Interviewer: The target is Protein CEPU-1, listed as coming from Trichonephila. Its sequence, possibly one domain of the whole, is: MYCKKMEHALKRQQNFQVPFFAETASNLTVAEGRTATLPCVVENLGNYRLAWIHKDRHNLLTLHDQVITRNPRISIHHNNYRSWWLEIKDVKLEDSGHYMCQINTAPMISQTRHLEVVGNV
The starting binder, a minibinder, is: MSKKDKKIRELLAFLLKKLAKLTDDPDIKENLRNIEEFVKKNPSKAPAAFQFLPNLYPDEFQEVIKEYFKQ

Predicted structure:
Amino acid sequence: MYCKKMEHALKRQQNFQVPFFAETASNLTVAEGRTATLPCVVENLGNYRLAWIHKDRHNLLTLHDQVITRNPRISIHHNNYRSWWLEIKDVKLEDSGHYMCQINTAPMISQTRHLEVVGNV
Amino acid sequence: MSKKDKKIRELLAFLLKKLAKLTDDPDIKENLRNIEEFVKKNPSKAPAAFQFLPNLYPDEFQEVIKEYFKQ
Repeated sequence: MYCKKMEHALKRQQNFQVPFFAETASNLTVAEGRTATLPCVVENLGNYRLAWIHKDRHNLLTLHDQVITRNPRISIHHNNYRSWWLEIKDVKLEDSGHYMCQINTAPMISQTRHLEVVGNV
Repeated sequence: MSKKDKKIRELLAFLLKKLAKLTDDPDIKENLRNIEEFVKKNPSKAPAAFQFLPNLYPDEFQEVIKEYFKQ
């Protein structure tokens, strides 16, 4: 009387130690002058580091809880290292593009969102 | 600061300088300067910063790494 359910449960238990994204990425549309909030929800981050990258400009915006970019409109936030969000205040049309939330696992995992900034008159 | 961290910091400085010479894009040049300044202020975080560079500049990174270890 062998328990295949126990084998599956052990595999699921082993996966709780590896970082993974808890939500799918969705695209955002934000009116010019407003604030864009880009979420990234990660389970089991542990000692791994999370980075935000503007793919179109090849810019490393943040590394973990610190802002690298000199763009004063950008900030990084988190709740207990699980729910993360990148804020871009006073968005401009040139802020449009693909933003990647990346974790330094081996191999690395990432989620990419498209931000579209629209003129609103 | 460990000897490993010092070597990683030296490799990162070499890499950032060479990457800056491979591009004419002013946004990329500014980002490389921002990373360099961040690592100077936060030397213990240089290894983490280094890990993200191959994804940012995959072709350029391979070229510079090849040059660094050549000879």

Designer: The structures, and every gain, loss or null result I describe, are computational estimates, not measurements.

Interviewer: The first step combines I35K, L56V and Y57Q. Do they leave the predicted binding affinity intact?

Designer: No, predicted affinity drops sharply, so the starting design stays the running best. There, the binder's I35, on helix 2, packs on the target's L60. L56, on helix 3, packs on target I53 and H58, and Y57, in the loop just after, packs on H58 and hydrogen-bonds to its backbone. With the substitutions, the model settles on no reliable pose, so there are no new contacts to read. A charged lysine probably suits L60 poorly, but nothing here separates the three.

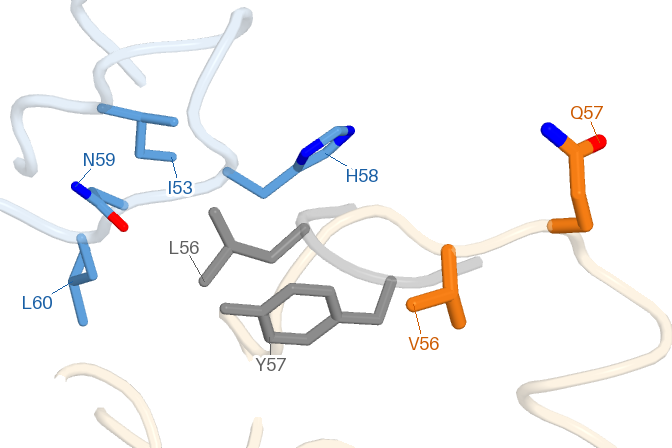
L56V and Y57Q laid onto the earlier design's pose, near target I53, H58, N59 and L60, with old side chains gray, new ones orange and target residues blue. In every panel, a dashed line is a polar contact in that particular model; the description keeps to bonds found in a majority of the models.

Interviewer: Next come N31G and F52D. Your verdict on the pair: a help, a hindrance, or neither for predicted binding?

Designer: A severe hindrance, by prediction; the running best is unchanged. N31, on helix 2, hydrogen-bonds to the backbone of target H58 and L60 and packs on N59. F52, on helix 3, packs on target R49, A51, L63, Q102, N104 and M108. Again no dependable pose emerges. Glycine has no side chain to make N31's bonds, and aspartate puts a charge where a ring was packing; either could contribute.

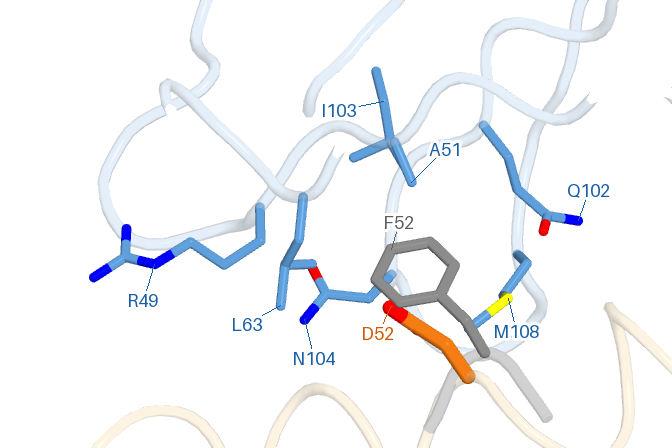
F52D laid onto the earlier design's pose, with target R49, A51, L63, Q102, I103, N104 and M108.

Interviewer: Should I expect D5E, K45F and L56M together to boost binding?

Designer: Yes, a boost is predicted, and all three carry forward into a new running best. D5, on helix 1, has no lasting target contact, and neither does E5. On helix 3, K45 hydrogen-bonds to target Q66, while F45 packs on L63, H64 and Q66. M56 keeps I53, gives up H58 and reaches N59 and L60. The added nonpolar surface plausibly helps, though the step can't apportion credit.

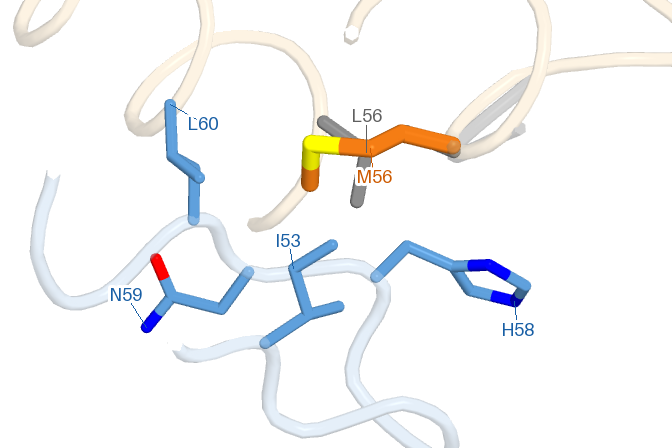
L56M beside target I53, H58, N59 and L60.

Interviewer: Do I28E and F52Y do anything to predicted binding at all?

Designer: Yes, they are predicted to weaken it greatly, and neither is kept. On helix 2, I28 packs on target H58; E28 still does, and hydrogen-bonds to it as well. On helix 3, Y52 keeps most of F52's packing, loses R49 and I103, gains I53, and hydrogen-bonds to the backbone of R49, Q102 and N104. These contacts look richer, so they don't explain the decline.

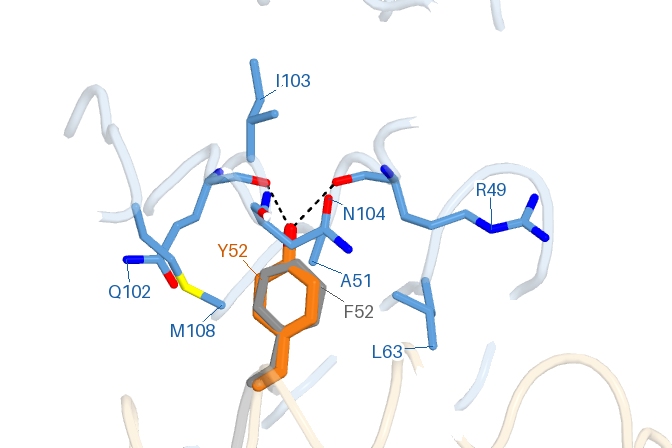
F52Y among target R49, A51, L63, Q102, I103, N104 and M108.

Interviewer: Take F38W with F52K. Is the predicted affinity left intact?

Designer: No, it falls steeply, and the running best stands. F38, on helix 2, packs on target L63, Q66 and I68, while F52 covers its broad patch from helix 3. The model offers no trustworthy pose for the variant. Lysine would bring a positive charge to a patch that includes target R49, a likely mismatch, but F38W may matter too.

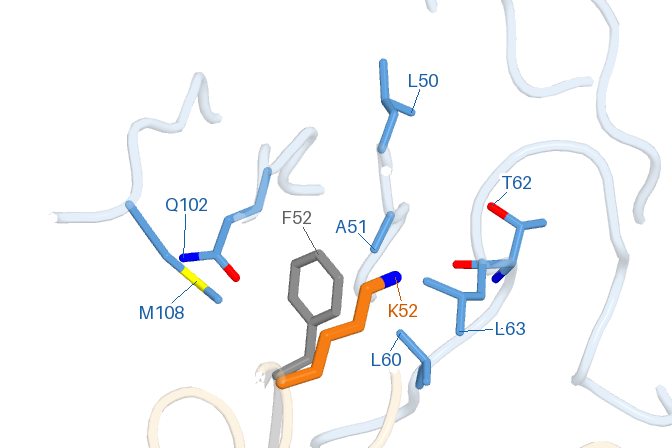
F52K laid onto the earlier design's pose, with target L50, A51, L60, T62, L63, Q102 and M108.

Interviewer: Could you give me a verdict on D27W, N31F and N34D, all on helix 2?

Designer: A hindrance, by prediction, though not among the most severe; the running best holds. D27's salt bridge with target R57 becomes packing by W27. F31 still packs on N59 and L60 but loses N31's hydrogen bonds to the backbone of H58 and L60. D34 gains a salt bridge with R70, yet the binder's E37 loses its own. Perhaps one acid merely replaces another there, while polar contacts vanish elsewhere.

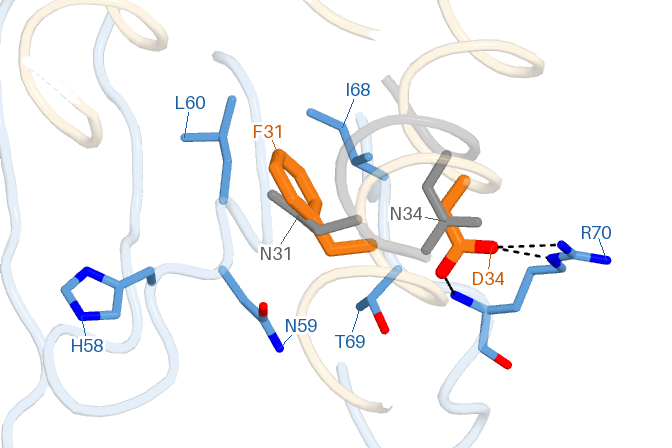
N31F and N34D near target H58, N59, L60, I68, T69 and R70.

Interviewer: Should F45H, A48G and Y57K be expected to boost binding?

Designer: No, a large decline is predicted, and none is adopted. On helix 3, F45 packs on target L63, H64 and Q66, but H45 only on Q66. A48 packs on R49 and L63, whereas G48 just grazes L63. In the loop, K57 loses Y57's hold on H58. M56 also lets go of I53 and N59. Smaller or more polar side chains probably leave too little nonpolar contact, but the three aren't separated.

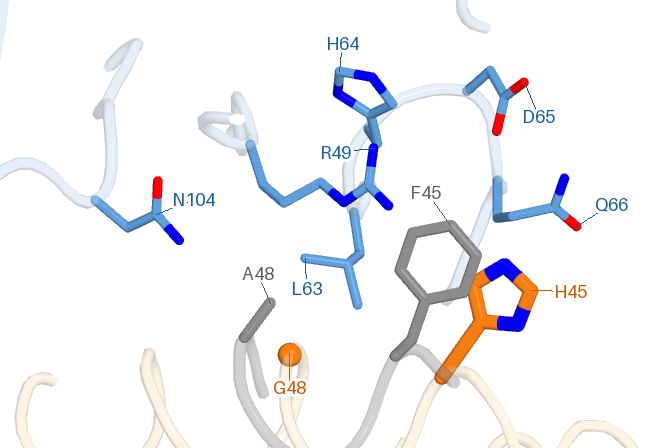
F45H and A48G with target R49, L63, H64, D65, Q66 and N104.

Interviewer: And F45R, P47V and F52I, all on helix 3: do they affect predicted binding?

Designer: Yes, they are predicted to weaken it badly, so the running best remains. R45 forms a salt bridge with target D65 but sits near R49, which has the same charge. Position 47 has no steady target contact either way. I52 packs only on L60, losing F52's wide patch. Repulsion from R49 may offset the new salt bridge, but the contribution of each substitution is unknown.

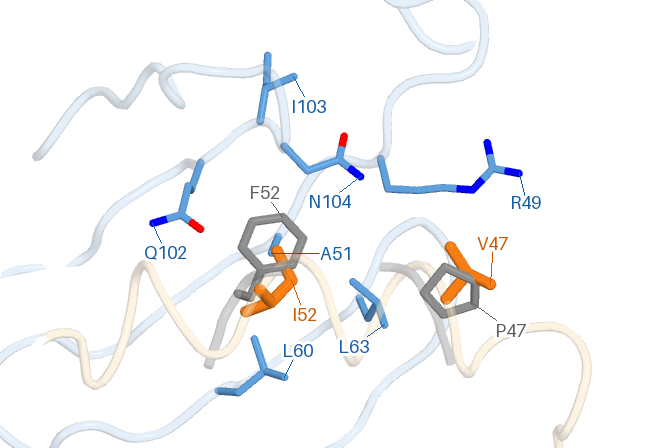
F52I and P47V near target R49, A51, L60, L63, Q102, I103 and N104.

Interviewer: How about F38L, M56E and Y57F? Does predicted affinity survive?

Designer: No, it drops heavily, and nothing carries forward. On helix 2, L38 packs on the same target residues as F38: L63, Q66 and I68. On helix 3, M56 packs on I53, N59 and L60, while E56 makes only slight contact with H58. In the loop, F57 loses its steady grip on H58. A charged glutamate is probably a poor match for I53 and L60, though this is a combined result.

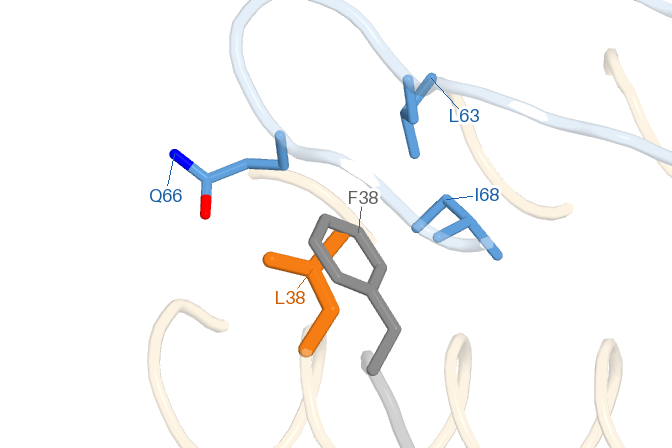
F38L against target L63, Q66 and I68.

Interviewer: F45Y comes alone. A help, a hindrance, or neither?

Designer: Neither, really: predicted binding is about the same, and F45 stays in the running best. On helix 3, Y45 packs on target L63, H64 and Q66 just as F45 does, and adds a hydrogen bond to D65. That bond may simply replace one the hydroxyl would make with water, for no net gain.

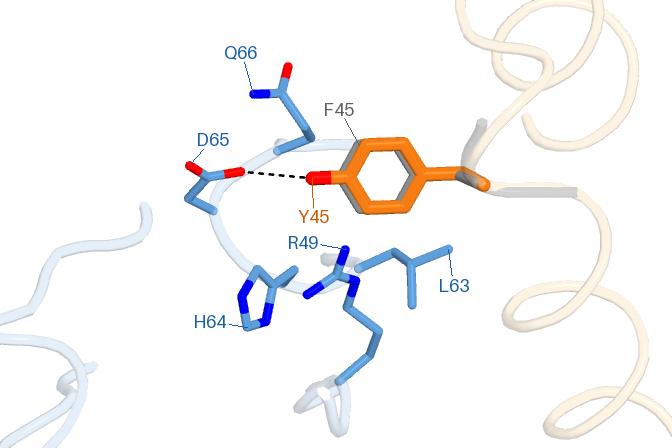
F45Y near target R49, L63, H64, D65 and Q66.

Interviewer: Would F38Y, A49K and N55Y boost binding?

Designer: No, expect a marked decline by prediction; the running best is untouched. F38 packs on target L63, Q66 and I68 from helix 2. On helix 3, A49 lightly meets L63, and N55 has slight contact with Q102 and M108. The variant yields no pose worth trusting. Lysine's charge may sit badly near L63, but any of the three could be responsible.

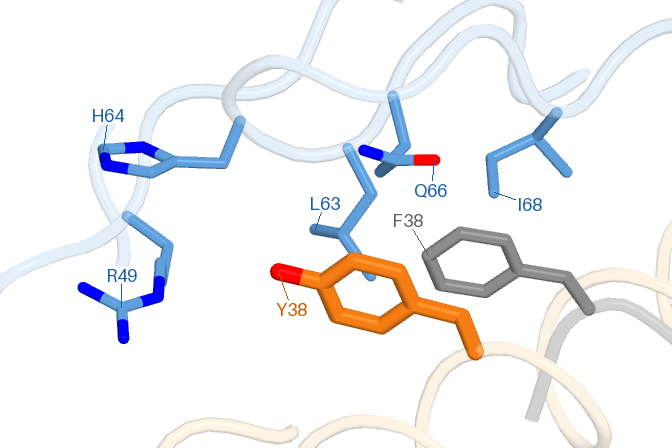
F38Y with target R49, L63, H64, Q66 and I68.

Interviewer: Does pairing I35L with A48G do anything to binding?

Designer: Yes, it is predicted to weaken it strongly, so neither is retained. On helix 2, L35 keeps I35's packing on target L60 and adds I68. On helix 3, G48 loses R49 and only skims L63. N31 also loses its hydrogen bond to the H58 backbone, and F45 its packing on H64. Glycine tends to loosen helices, which may contribute, but A48G is never tested alone.

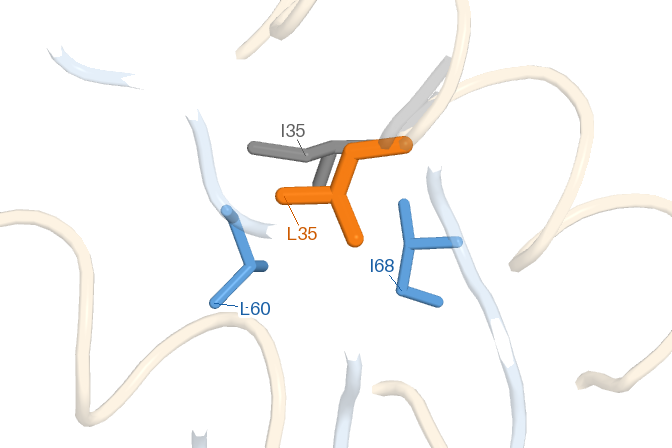
I35L beside target L60 and I68.

Interviewer: Now N31W and F38M, both on helix 2. Is predicted affinity intact?

Designer: No, it drops sharply, and the running best persists. M38 keeps F38's packing on target L63, Q66 and I68. W31 packs only on N59, losing L60 and both backbone hydrogen bonds. Elsewhere, D27 loses its salt bridge with R57 and I28 its packing on H58. Tryptophan's bulk may disturb this stretch, though F38M isn't ruled out.

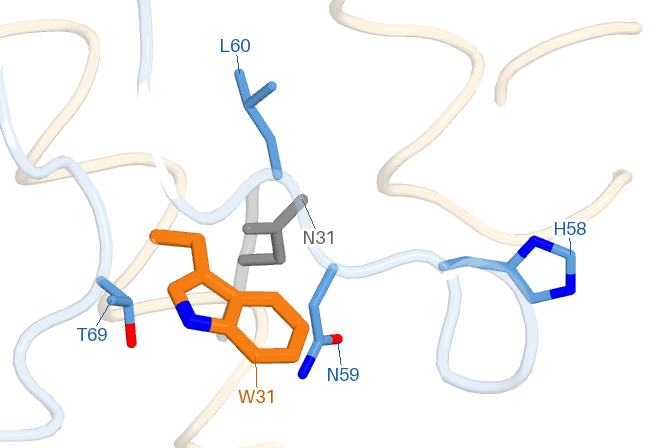
N31W near target H58, N59, L60 and T69.

Interviewer: F52T is a single substitution. What's your verdict?

Designer: A help, by prediction, and T52 enters the running best. On helix 3, F52 packs broadly on target R49, A51, L63, Q102, I103, N104 and M108; T52 packs only on I53 and L60. Elsewhere, E30 now packs on R70, N34 hydrogen-bonds to the I68 backbone and F45 reaches R49, while N31 loses its bond to the H58 backbone. A smaller side chain may let the helices settle better, but the contacts alone don't account for the gain.

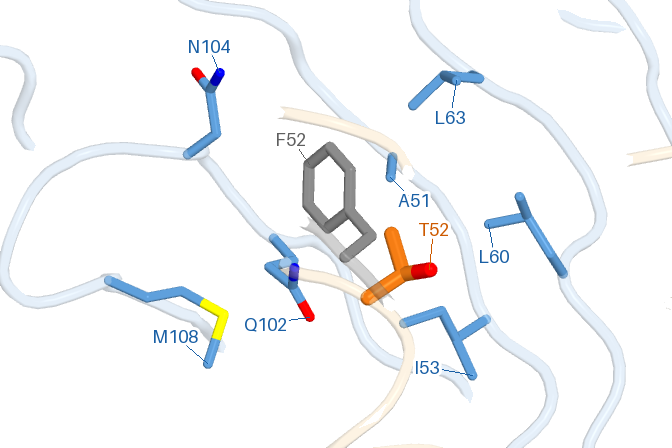
F52T with target A51, I53, L60, L63, Q102, N104 and M108.

Interviewer: Should E30W, A48E and M56Y improve binding?

Designer: No, a large decline is predicted, and T52's design remains the running best. On helix 2, E30 packs on target R70 and forms a salt bridge with it. On helix 3, A48 packs on R49 and N104, while M56 packs on I53, N59 and L60 and makes a backbone hydrogen bond to H58. No credible pose replaces these. E30W removes the negative charge facing R70, a plausible cost among three changes.

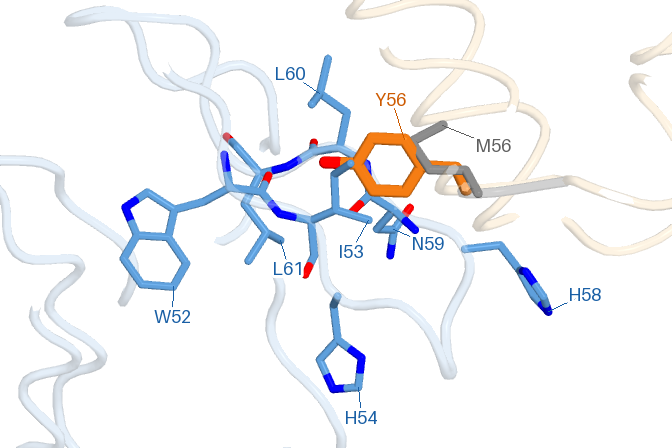
M56Y laid onto the earlier design's pose, with target W52, I53, H54, H58, N59, L60 and L61.

Interviewer: Do D24E and Y57F, both in loops, change predicted binding?

Designer: Yes, they are predicted to strengthen it, and both carry forward. Neither D24 nor E24 has a steady target contact. F57 loses Y57's hydrogen bond to the H58 backbone but still packs on H58. That bond appears dispensable here, although which substitution brings the gain is unresolved.

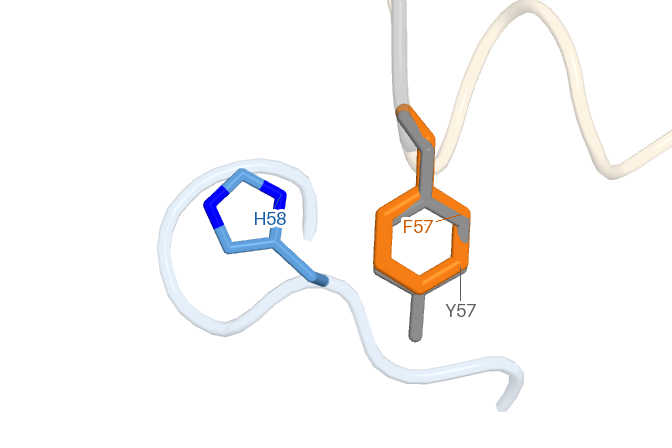
Y57F beside target H58.

Interviewer: K7E, D25S and D59K come next. Does predicted affinity hold?

Designer: No, it drops, though not drastically, and the running best stays. K7 is on helix 1, the other two in loops; none touches the target steadily before or after. Elsewhere, E30 loses its salt bridge with R70 and N34 its hydrogen bond to the I68 backbone, while N31 regains one to the H58 backbone. Altered charges might act indirectly, but the contacts don't show how.

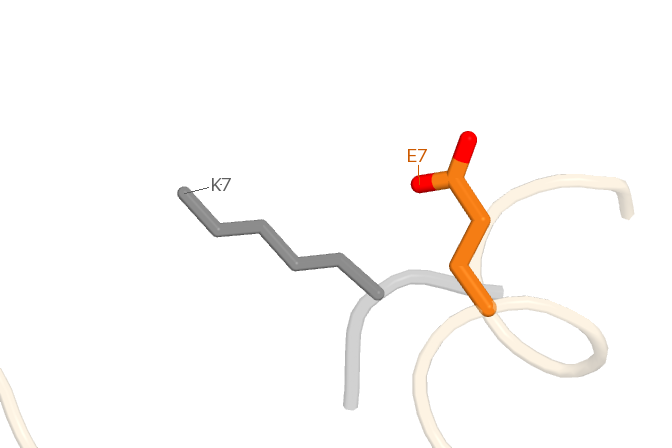
K7E, with no target residue close enough to be drawn.

Interviewer: And T52I by itself: help, hindrance or neither?

Designer: A hindrance, by prediction, so T52 stays. On helix 3, I52 keeps the packing on target I53 and L60 and adds Q102, while N34 loses I68. Extra nonpolar bulk seems unwelcome here, even with more direct contact.

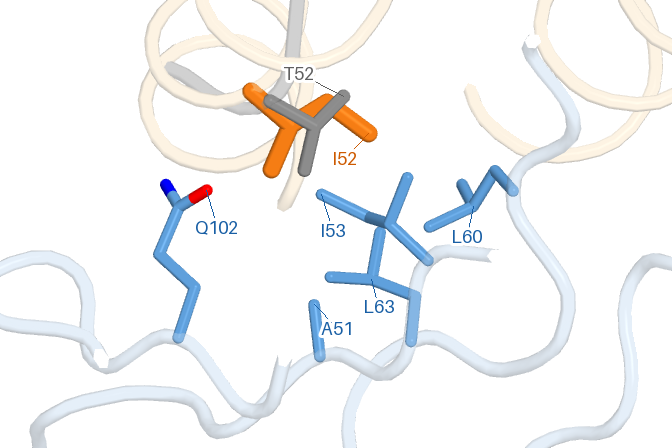
T52I near target A51, I53, L60, L63 and Q102.

Interviewer: Which design finishes as the overall best?

Designer: The one with D5E, D24E, K45F, F52T, L56M and Y57F. It is predicted to bind far better than the start, through a confidently modelled interface. Its sequence is: MSKKEKKIRELLAFLLKKLAKLTEDPDIKENLRNIEEFVKKNPSFAPAAFQTLPNMFPDEFQEVIKEYFKQ

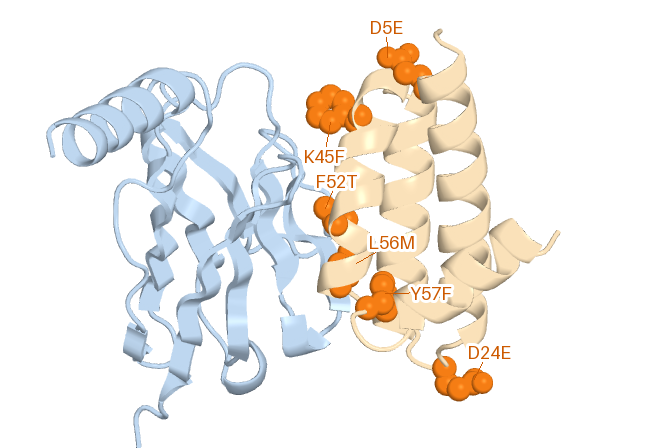
The whole final complex, with the target pale blue, the binder pale orange and side chains that differ from the start as orange spheres.

Interviewer: So what does this target want from a binder?

Designer: The predictions favor two helices sharing the work. On helix 2, they favor nonpolar I28, I35 and F38 against target H58, L60 and the L63–I68 stretch, with asparagine at 31 and 34 for hydrogen bonds and acids at 30 and 37 facing R70. Every replacement tried at 31, 35 and 38 accompanies a decline, but always alongside other changes.

On helix 3, position 45 favors an aromatic: phenylalanine and tyrosine score alike, while histidine and arginine appear only in failing combinations. Position 52 favors small, polar threonine over phenylalanine or isoleucine, the clearest lesson because both comparisons are single substitutions. Methionine at 56 suits I53, N59 and L60; valine, glutamate and tyrosine there all come with large losses, again in company. Alanine at 48 is best left alone, since glycine and glutamate fare badly in combinations. Q51 and N55 supply hydrogen bonds around Q102 and N104.

At 57, phenylalanine's packing on H58 appears sufficient. What to avoid is charge against the nonpolar patches, bulk at 52, and the assumption that more contacts mean better predicted binding.